How does a protein grip a surface where greasy side chains lie among charged and polar ones? Covering hydrocarbon is favorable, but a polar group that loses its water needs a new partner. A site spanning helix and strand on an archaeal shikimate kinase poses this problem for our binder, a nanobody.

The target sequence: MKLIFIYGPPAVGKLTVATELAKQTGFKLFHNHISLQFVQSVFEFGTKLFWRLTDKFRLEMLEEAAKERVDTVFTFVYVKGTDDSFVRQTIRRVRSRGGQVCFVQLHCHEEELAKRVKTKARRNMEK

The starting nanobody: DVQLQASGGGSVQAGGSLRLSCVASQNISDFYIIGWYRQVPGSQRERVALIVGNLPLYAGSVEGRFTISRDNAKNSIYLQMNNLKPEDSAVYYCRAFGFGAYWGQGTQVTVSS

Predicted starting complex, target first:
Amino acid sequence: MKLIFIYGPPAVGKLTVATELAKQTGFKLFHNHISLQFVQSVFEFGTKLFWRLTDKFRLEMLEEAAKERVDTVFTFVYVKGTDDSFVRQTIRRVRSRGGQVCFVQLHCHEEELAKRVKTKARRNMEK
Amino acid sequence: DVQLQASGGGSVQAGGSLRLSCVASQNISDFYIIGWYRQVPGSQRERVALIVGNLPLYAGSVEGRFTISRDNAKNSIYLQMNNLKPEDSAVYYCRAFGFGAYWGQGTQVTVSS
């Protein structure tokens, strides 16, 4: 079983990359909104209970996918320090079932655009 | 604008080998998905092999015969094709996907029986 773990800040294009990858490989797509919407149907977004259940269901889904040899693309909004335990548990559970984890870090599109604007402004000043 | 230049195609007898190369005009480490596709006239382009991060992925029809690799220092993507069959005859295209999607112009592979 192969898990492609796509992570990065909000609005960085994770769903776009994950959707393209799932289309090209035939892997199942388990994007972050699926689990959020599932838990949010019953529990208030952003509470401790909400995040505990969200992480629990994500880990169980990914472990079962590993057990059943279902290749999966997973997307996640990663916050360093806050999400390190979830990431370690994902690696442990998937690998314990004979799965592989491949990480893909996406860069913020706004950071890339800001770099391009600074480069353009610098060129205009260098007349 | 990213340019991809594919090369290494040619004619070979069945059972032979070819190595395709694709050179990018910018750093290939900036792309999330890189790989090779092929197209027979009248059909859609089909996936042959991808690299996602460090993970190579192959179409079932080429697994065990083809090997995809990359050399970031040379901005190059390679496809080693062994034990070629007539059904592998196609135009082979390299692709890079990141903040945009880019295609090479393609290189013809012809395998005669």

Nobody has measured binding here; both structures and outcomes are computed predictions. Each round makes an edit to the baseline, the best design so far. Numbering runs sequentially along each chain, without an antibody scheme.

## Round 1: Pro56

What does changing proline 56 to leucine do to binding? This proline, in the binder's CDR2 loop, has no lasting contact with the target.

Predicted binding is essentially unchanged, so the baseline stays. Leucine finds no partner either, and the binder's Phe99 leaves the target's His109 at no evident cost.

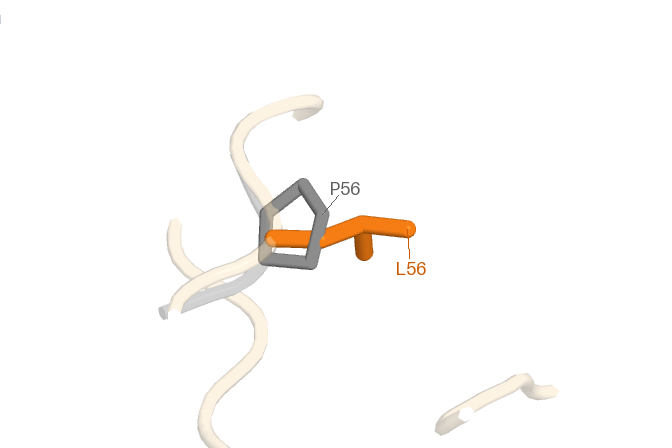
Proline 56 to leucine, old side chain gray and new orange; target residues, blue in close-ups, are too distant to draw here. Here and below, any dashes link polar atoms that lie close in one sampled model; the discussion ignores those that don't recur across predictions.

## Round 2: Phe99

In CDR3, Phe99 rests against the target's His109 and Glu112. True or false: changing phenylalanine 99 to serine loosens binding?

False; modelled binding is roughly equal, and the baseline stands. Serine hydrogen-bonds to the target's Arg116, while the binder's Tyr32 loses its bond to the target's backbone. The changes may cancel, or simply matter little.

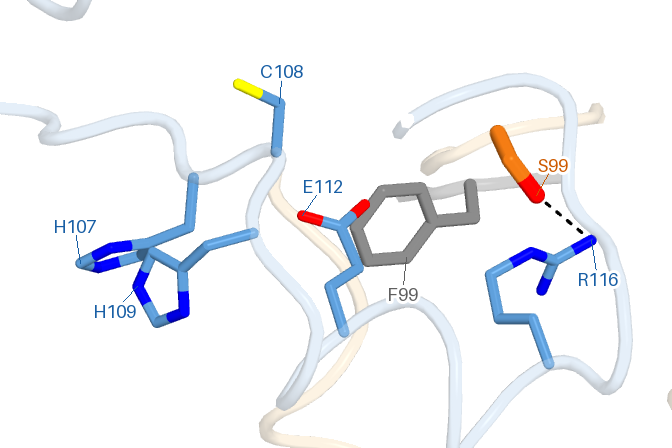
Phenylalanine 99 to serine, with the target's His109, Glu112 and Arg116.

## Round 3: Leu50

Suppose we change leucine 50 to tyrosine, where CDR2 just grazes the target's Gln24 and Thr25. Is binding predicted to drop?

Yes, sharply, and leucine stays. The variant has no reliable placement on the target. Perhaps the gap is too tight for a rigid ring.

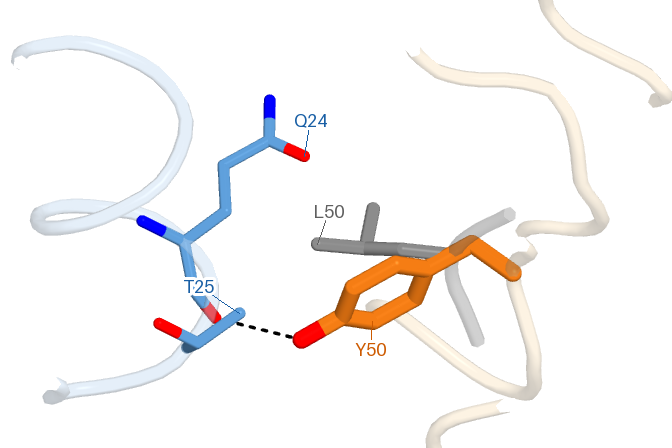
Leucine 50 to tyrosine, beside the target's Gln24 and Thr25.

## Round 4: Tyr32

In CDR1, Tyr32 touches the target's Val17 and Leu106 and hydrogen-bonds to its His107 backbone. What would you anticipate from tyrosine 32 to asparagine?

The prediction is a decline, so we keep tyrosine. No trustworthy pose emerges, but a short amide plausibly covers those hydrophobic side chains poorly.

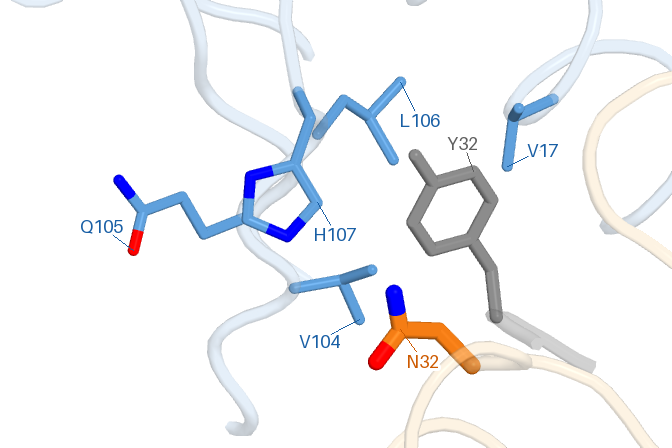
Tyrosine 32 to asparagine, laid onto the baseline's pose, with the target's Val17, Leu106 and His107.

## Round 5: Val52

Val52, in CDR2, nestles against the target's Ile4 and Leu21, where strand meets helix. Does changing valine 52 to methionine compromise binding?

Yes, severely in the prediction, and the edit is discarded. The binder's placement becomes uncertain. Methionine is also hydrophobic, so its length and flexibility are the likelier trouble.

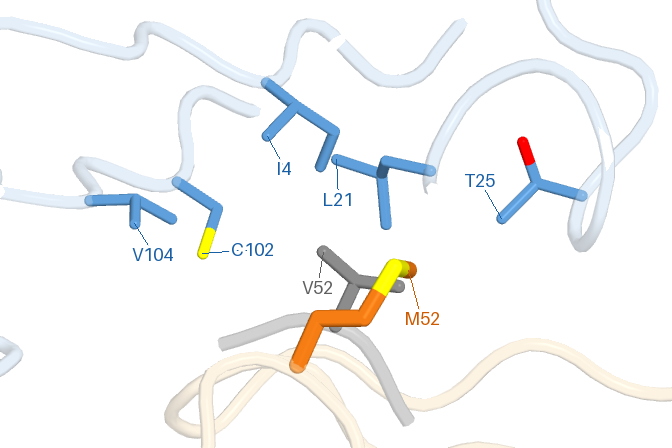
Valine 52 to methionine, near the target's Ile4, Leu21 and Cys102.

## Round 6: Ile34

Would changing isoleucine 34 to methionine help or hurt? This CDR1 residue makes no consistent contact with the target.

It is predicted to help, and the variant becomes the baseline. Methionine also stays off the target, but contacts rearrange elsewhere. The binder's Leu50 and Phe97 settle against the target's Gln24, and its Leu57 against the target's Thr25. Meanwhile, the binder gives up Tyr32's backbone bond, Tyr37's packing against that glutamine, and Arg95's salt bridge to the target's Glu20. The benefit seems indirect, perhaps from altered packing beneath the loops.

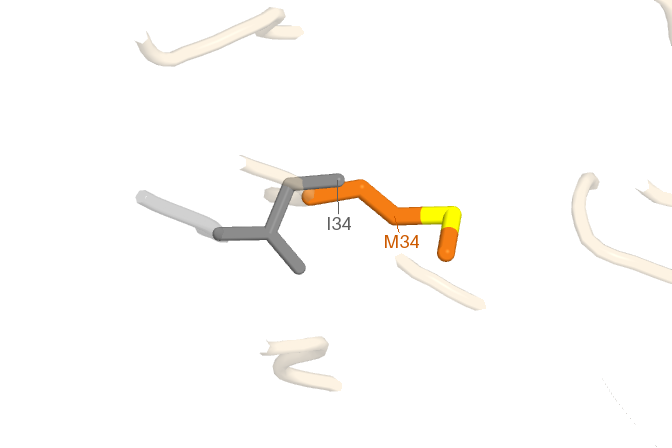
Isoleucine 34 to methionine, with no target residue near enough to draw.

## Round 7: Leu57

CDR2's Leu57 now touches the target's Lys2, Thr25 and Phe27. What does changing leucine 57 to isoleucine do?

It enhances predicted binding and is carried forward. Isoleucine keeps Thr25 and Phe27 but releases Lys2, which now hydrogen-bonds to the backbone of the binder's Pro56. Branching closer to the backbone may make room for that bond.

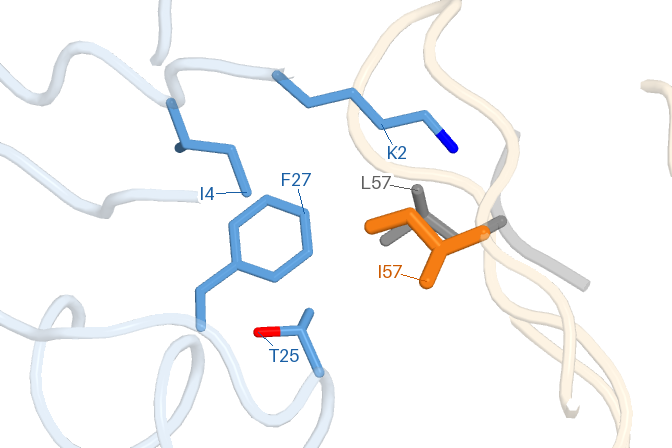
Leucine 57 to isoleucine, with the target's Lys2, Thr25 and Phe27.

## Round 8: Tyr32

In this baseline, Tyr32 lies on the target's Val17 and Leu21. True or false: changing tyrosine 32 to tryptophan weakens binding?

True, as computed, so tyrosine remains. Tryptophan keeps both contacts and also reaches the target's Glu20. The larger ring may fit awkwardly or screen that charge from water; extra contact need not be a gain.

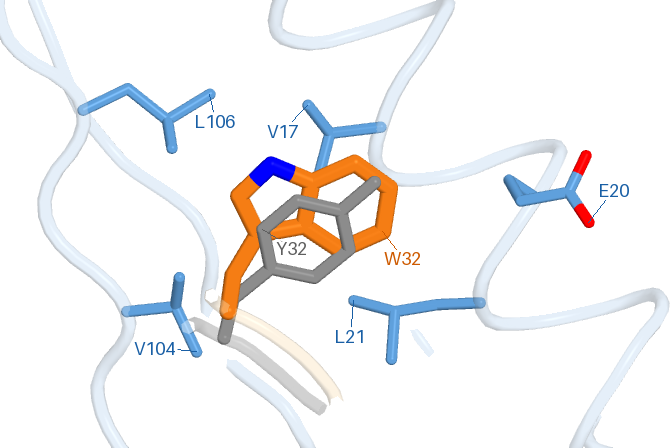
Tyrosine 32 to tryptophan, with the target's Val17, Glu20 and Leu21.

## Round 9: Pro56

Assume we change proline 56 to leucine on the present baseline, where its backbone bonds to the target's Lys2. Is binding predicted to fall?

Yes, steeply, and proline stays. No dependable pose is found. Proline's ring may hold the backbone ready for a bond that was absent in the first round. An edit that is harmless in one design can be costly in another.

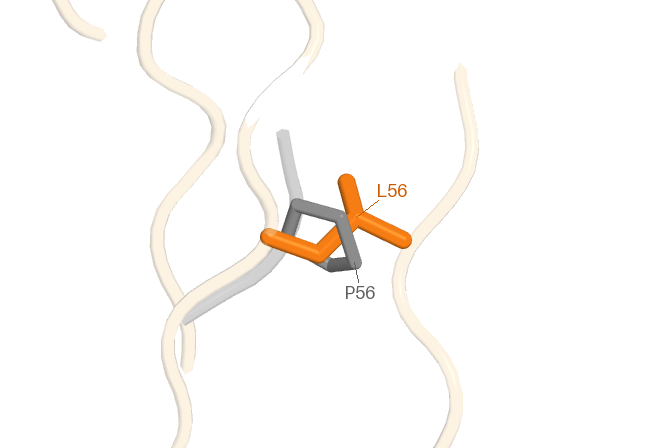
Proline 56 to leucine, laid onto the baseline's pose, with no target residue close enough to show.

## Round 10: Val52

If you changed valine 52 to glycine, opposite the target's Ile4 and Leu21, what would you expect?

A large decline is predicted, and valine is retained. The variant cannot be placed with confidence. Glycine probably leaves a hydrophobic space empty and loosens the loop; taken with methionine, this suggests a narrow size requirement.

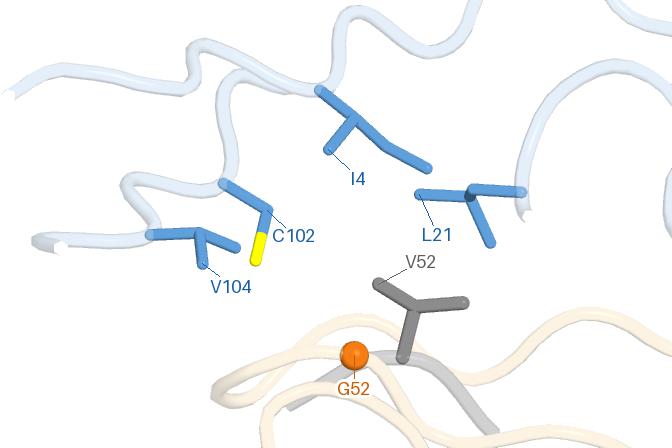
Valine 52 to glycine, with the target's Ile4, Leu21, Cys102 and Val104.

## Round 11: Leu55

CDR2's Leu55 leans on the target's strand residues Lys2, Ile4 and Cys102. Does changing leucine 55 to threonine compromise binding?

Yes, modelled binding suffers, so the baseline holds. Threonine meets the target's Val104 instead, and the binder shifts, gaining contact with the target's Glu20 and Thr25 while losing some with Leu21 and Gln24. Leucine's hydrophobic reach may anchor the loop on the strands.

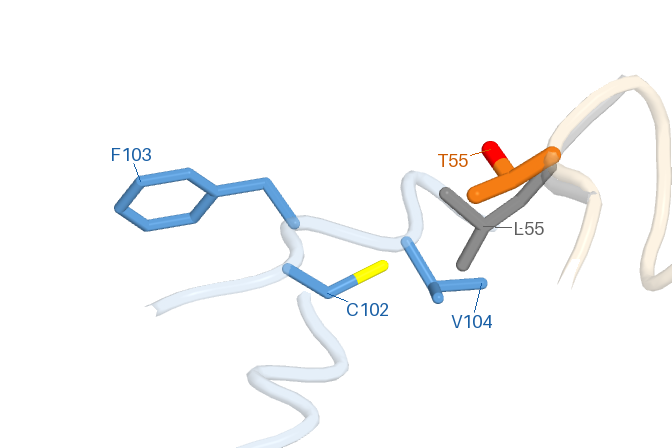
Leucine 55 to threonine, with the old binder laid onto the new pose, near the target's Cys102, Phe103 and Val104.

## Round 12: Ile33

Ile33, in CDR1, contacts Leu21 and Gln24 on the target's helix. Would changing isoleucine 33 to leucine help or hurt?

It helps in the prediction, giving a new baseline. Leucine keeps the same partners, and the binder's Val52 now also reaches the target's Cys102. The altered branching may let the surfaces seat more closely.

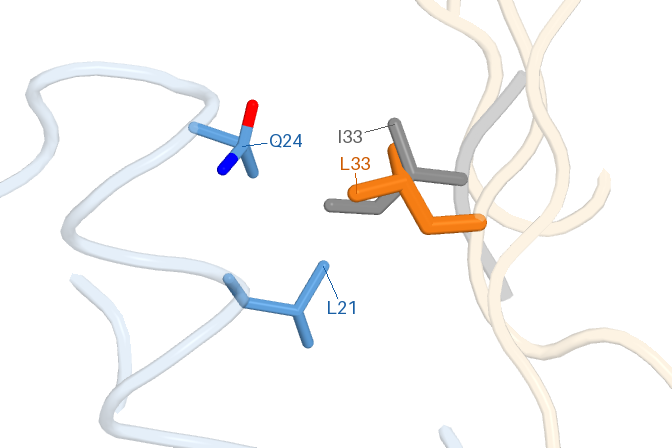
Isoleucine 33 to leucine, beside the target's Leu21 and Gln24.

## Round 13: Tyr32

What happens to binding if we change tyrosine 32 to isoleucine, where the ring covers the target's Val17 and Leu21?

Predicted binding is greatly impaired, and the edit is dropped. Isoleucine touches both, plus the target's Val104, but the pose moves, and the binder's Phe97 trades the target's Gln24 for Leu21. Hydrophobicity apparently cannot replace tyrosine's shape.

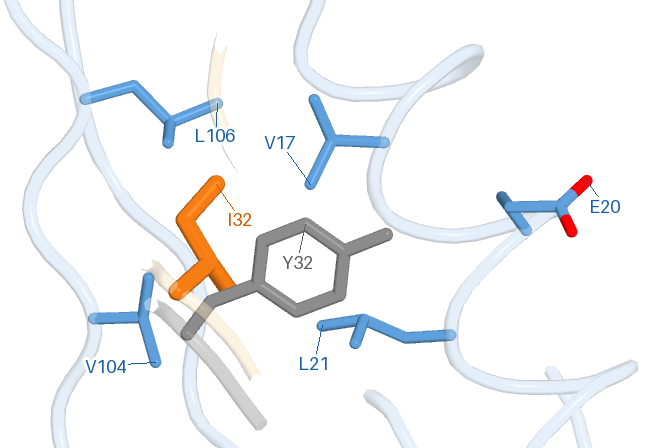
Tyrosine 32 to isoleucine, with the target's Val17, Leu21 and Val104.

## Round 14: Ile57

Ile57 sits against the target's Thr25 and Phe27. True or false: changing isoleucine 57 to glutamine makes binding less tight?

True, by prediction, so isoleucine stays. Glutamine keeps both contacts and adds a hydrogen bond to Thr25's backbone, while the binder's Val52 loses the target's Cys102. The new bond may not repay the cost of stripping water from an amide.

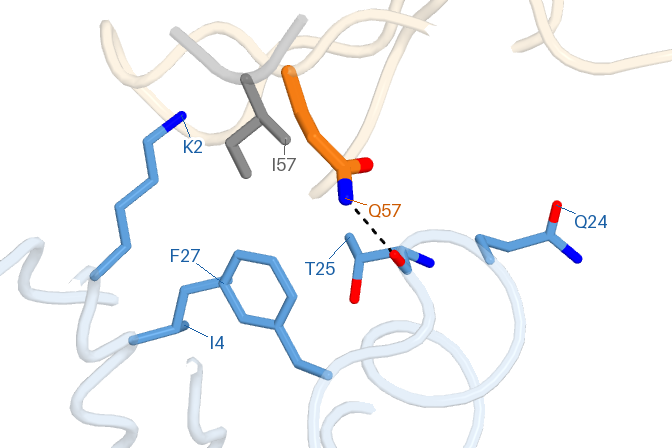
Isoleucine 57 to glutamine, near the target's Lys2, Thr25 and Phe27.

## Round 15: Tyr32

Suppose we change tyrosine 32 to glutamine, again over the target's Val17 and Leu21. Should predicted binding drop?

Yes, and it drops a long way, leaving the baseline in place. Glutamine touches the target's Leu106 instead, and the binder slides, its Leu33 and Leu50 both leaving the target's Gln24. The ring seems to help position the whole interface.

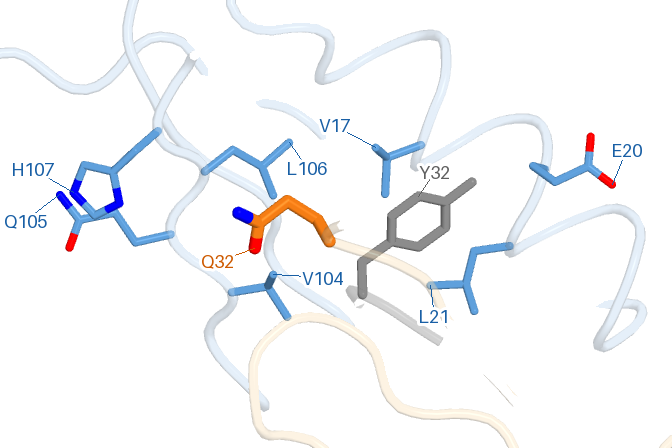
Tyrosine 32 to glutamine, with the target's Val17, Leu21 and Leu106.

## Round 16: Tyr32

What would you anticipate from tyrosine 32 to serine, at that same contact with the target's Val17 and Leu21?

The computed decline is large, and tyrosine is kept. There is no convincing pose to inspect, but a hydroxyl without the ring presumably leaves this hydrophobic patch uncovered.

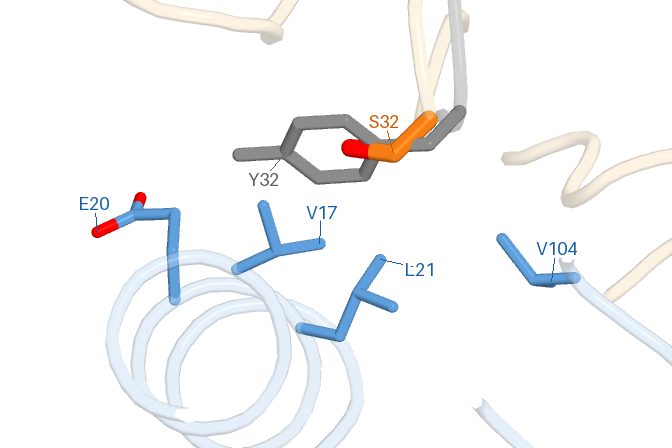
Tyrosine 32 to serine, with the target's Val17, Glu20, Leu21 and Val104.

## Round 17: Val52

Val52 now fits against the target's Ile4, Leu21 and Cys102. Does changing valine 52 to asparagine compromise binding?

Yes, the predicted loss is heavy, so valine remains. Asparagine holds on to Ile4 alone. It is close to valine in size, which points to polarity as a likely problem in this greasy spot.

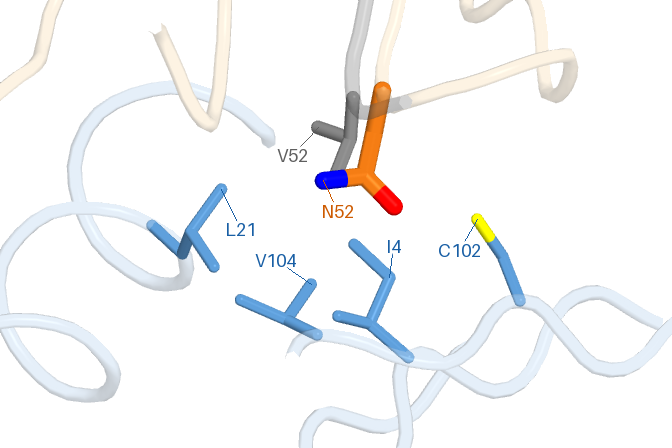
Valine 52 to asparagine, among the target's Ile4, Leu21 and Cys102.

## Round 18: Asp30

CDR1's Asp30 only brushes the target's His109. Would changing aspartate 30 to serine help or hurt?

Neither, really, according to the prediction, and the baseline is unchanged. Serine has no stable target contact, suggesting that the charge here contributes little.

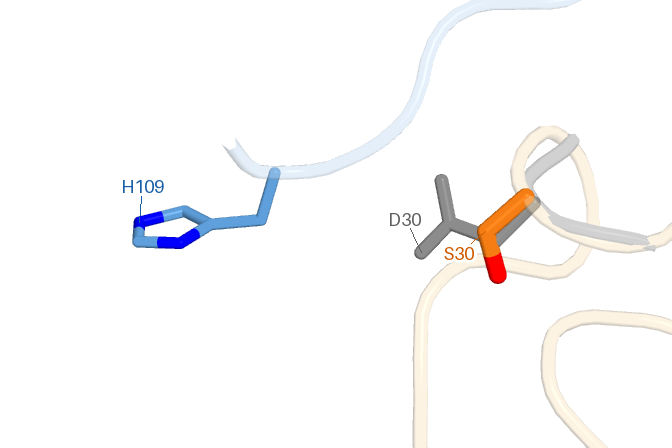
Aspartate 30 to serine, near the target's His109.

## Round 19: Phe99

By now Phe99 makes only glancing contact with the target's Arg116. What does changing phenylalanine 99 to methionine do?

It leaves predicted binding about level and is not adopted. Methionine finds no steady partner. As the serine variant also suggests, this position seems peripheral.

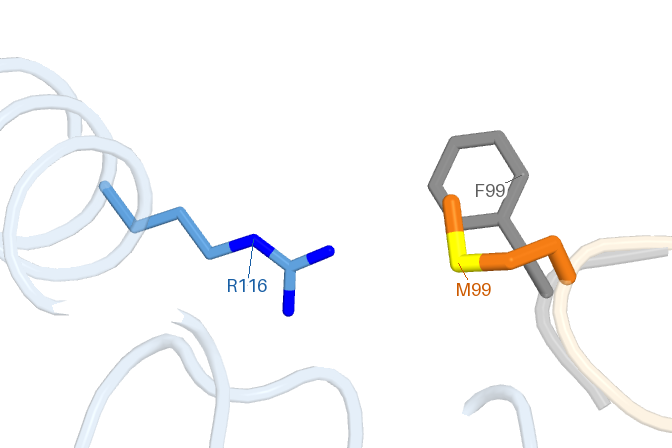
Phenylalanine 99 to methionine, near the target's Arg116.

## The resulting design

The best design combines isoleucine 34 to methionine, leucine 57 to isoleucine and isoleucine 33 to leucine. It is predicted to be far better than the start, although its modelled interface is only moderately certain.

Its sequence: DVQLQASGGGSVQAGGSLRLSCVASQNISDFYLMGWYRQVPGSQRERVALIVGNLPIYAGSVEGRFTISRDNAKNSIYLQMNNLKPEDSAVYYCRAFGFGAYWGQGTQVTVSS

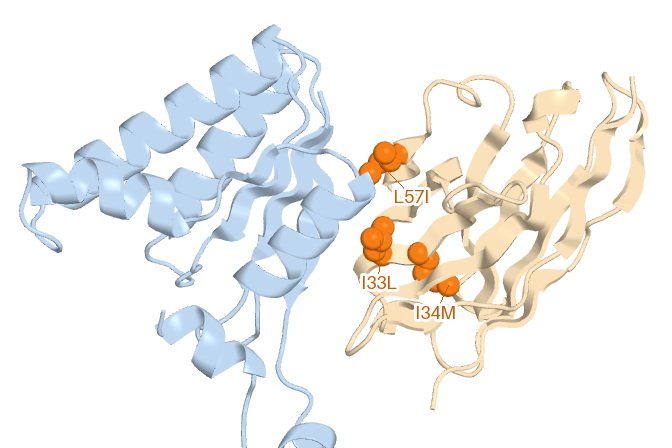
The whole final complex, target pale blue and binder pale orange, with side chains that differ from the start as orange spheres.

So what does this target want? The predictions favor closely fitted hydrophobic side chains. At binder position 32 they prefer tyrosine, over the target's Val17 and Leu21, to every replacement tried. At 52 they favor compact valine against the target's Ile4, Leu21 and Cys102. Leucines at 33 and 50 suit the target's helix, leucine at 55 its strands, and isoleucine at 57 its Thr25 and Phe27. Methionine at 34 appears to assist indirectly.

Polar groups find partners around this core, with the binder's Pro56 offering its backbone to the target's Lys2. The binder's Tyr37 and Arg47 hydrogen-bond to the target's Gln24 and Thr25 backbone respectively, and its Phe97 covers the target's Glu20 and Gln24, though no edit tests these three binder residues.

Binder positions 30 and 99 tolerate the edits tried. The predictions argue against polar replacements at 32, 52, 55 or 57, extra bulk at 32, 50 or 52, glycine at 52, and replacing Pro56 once its backbone is engaged. At the contact surface, they favor small changes of shape that preserve hydrophobic character.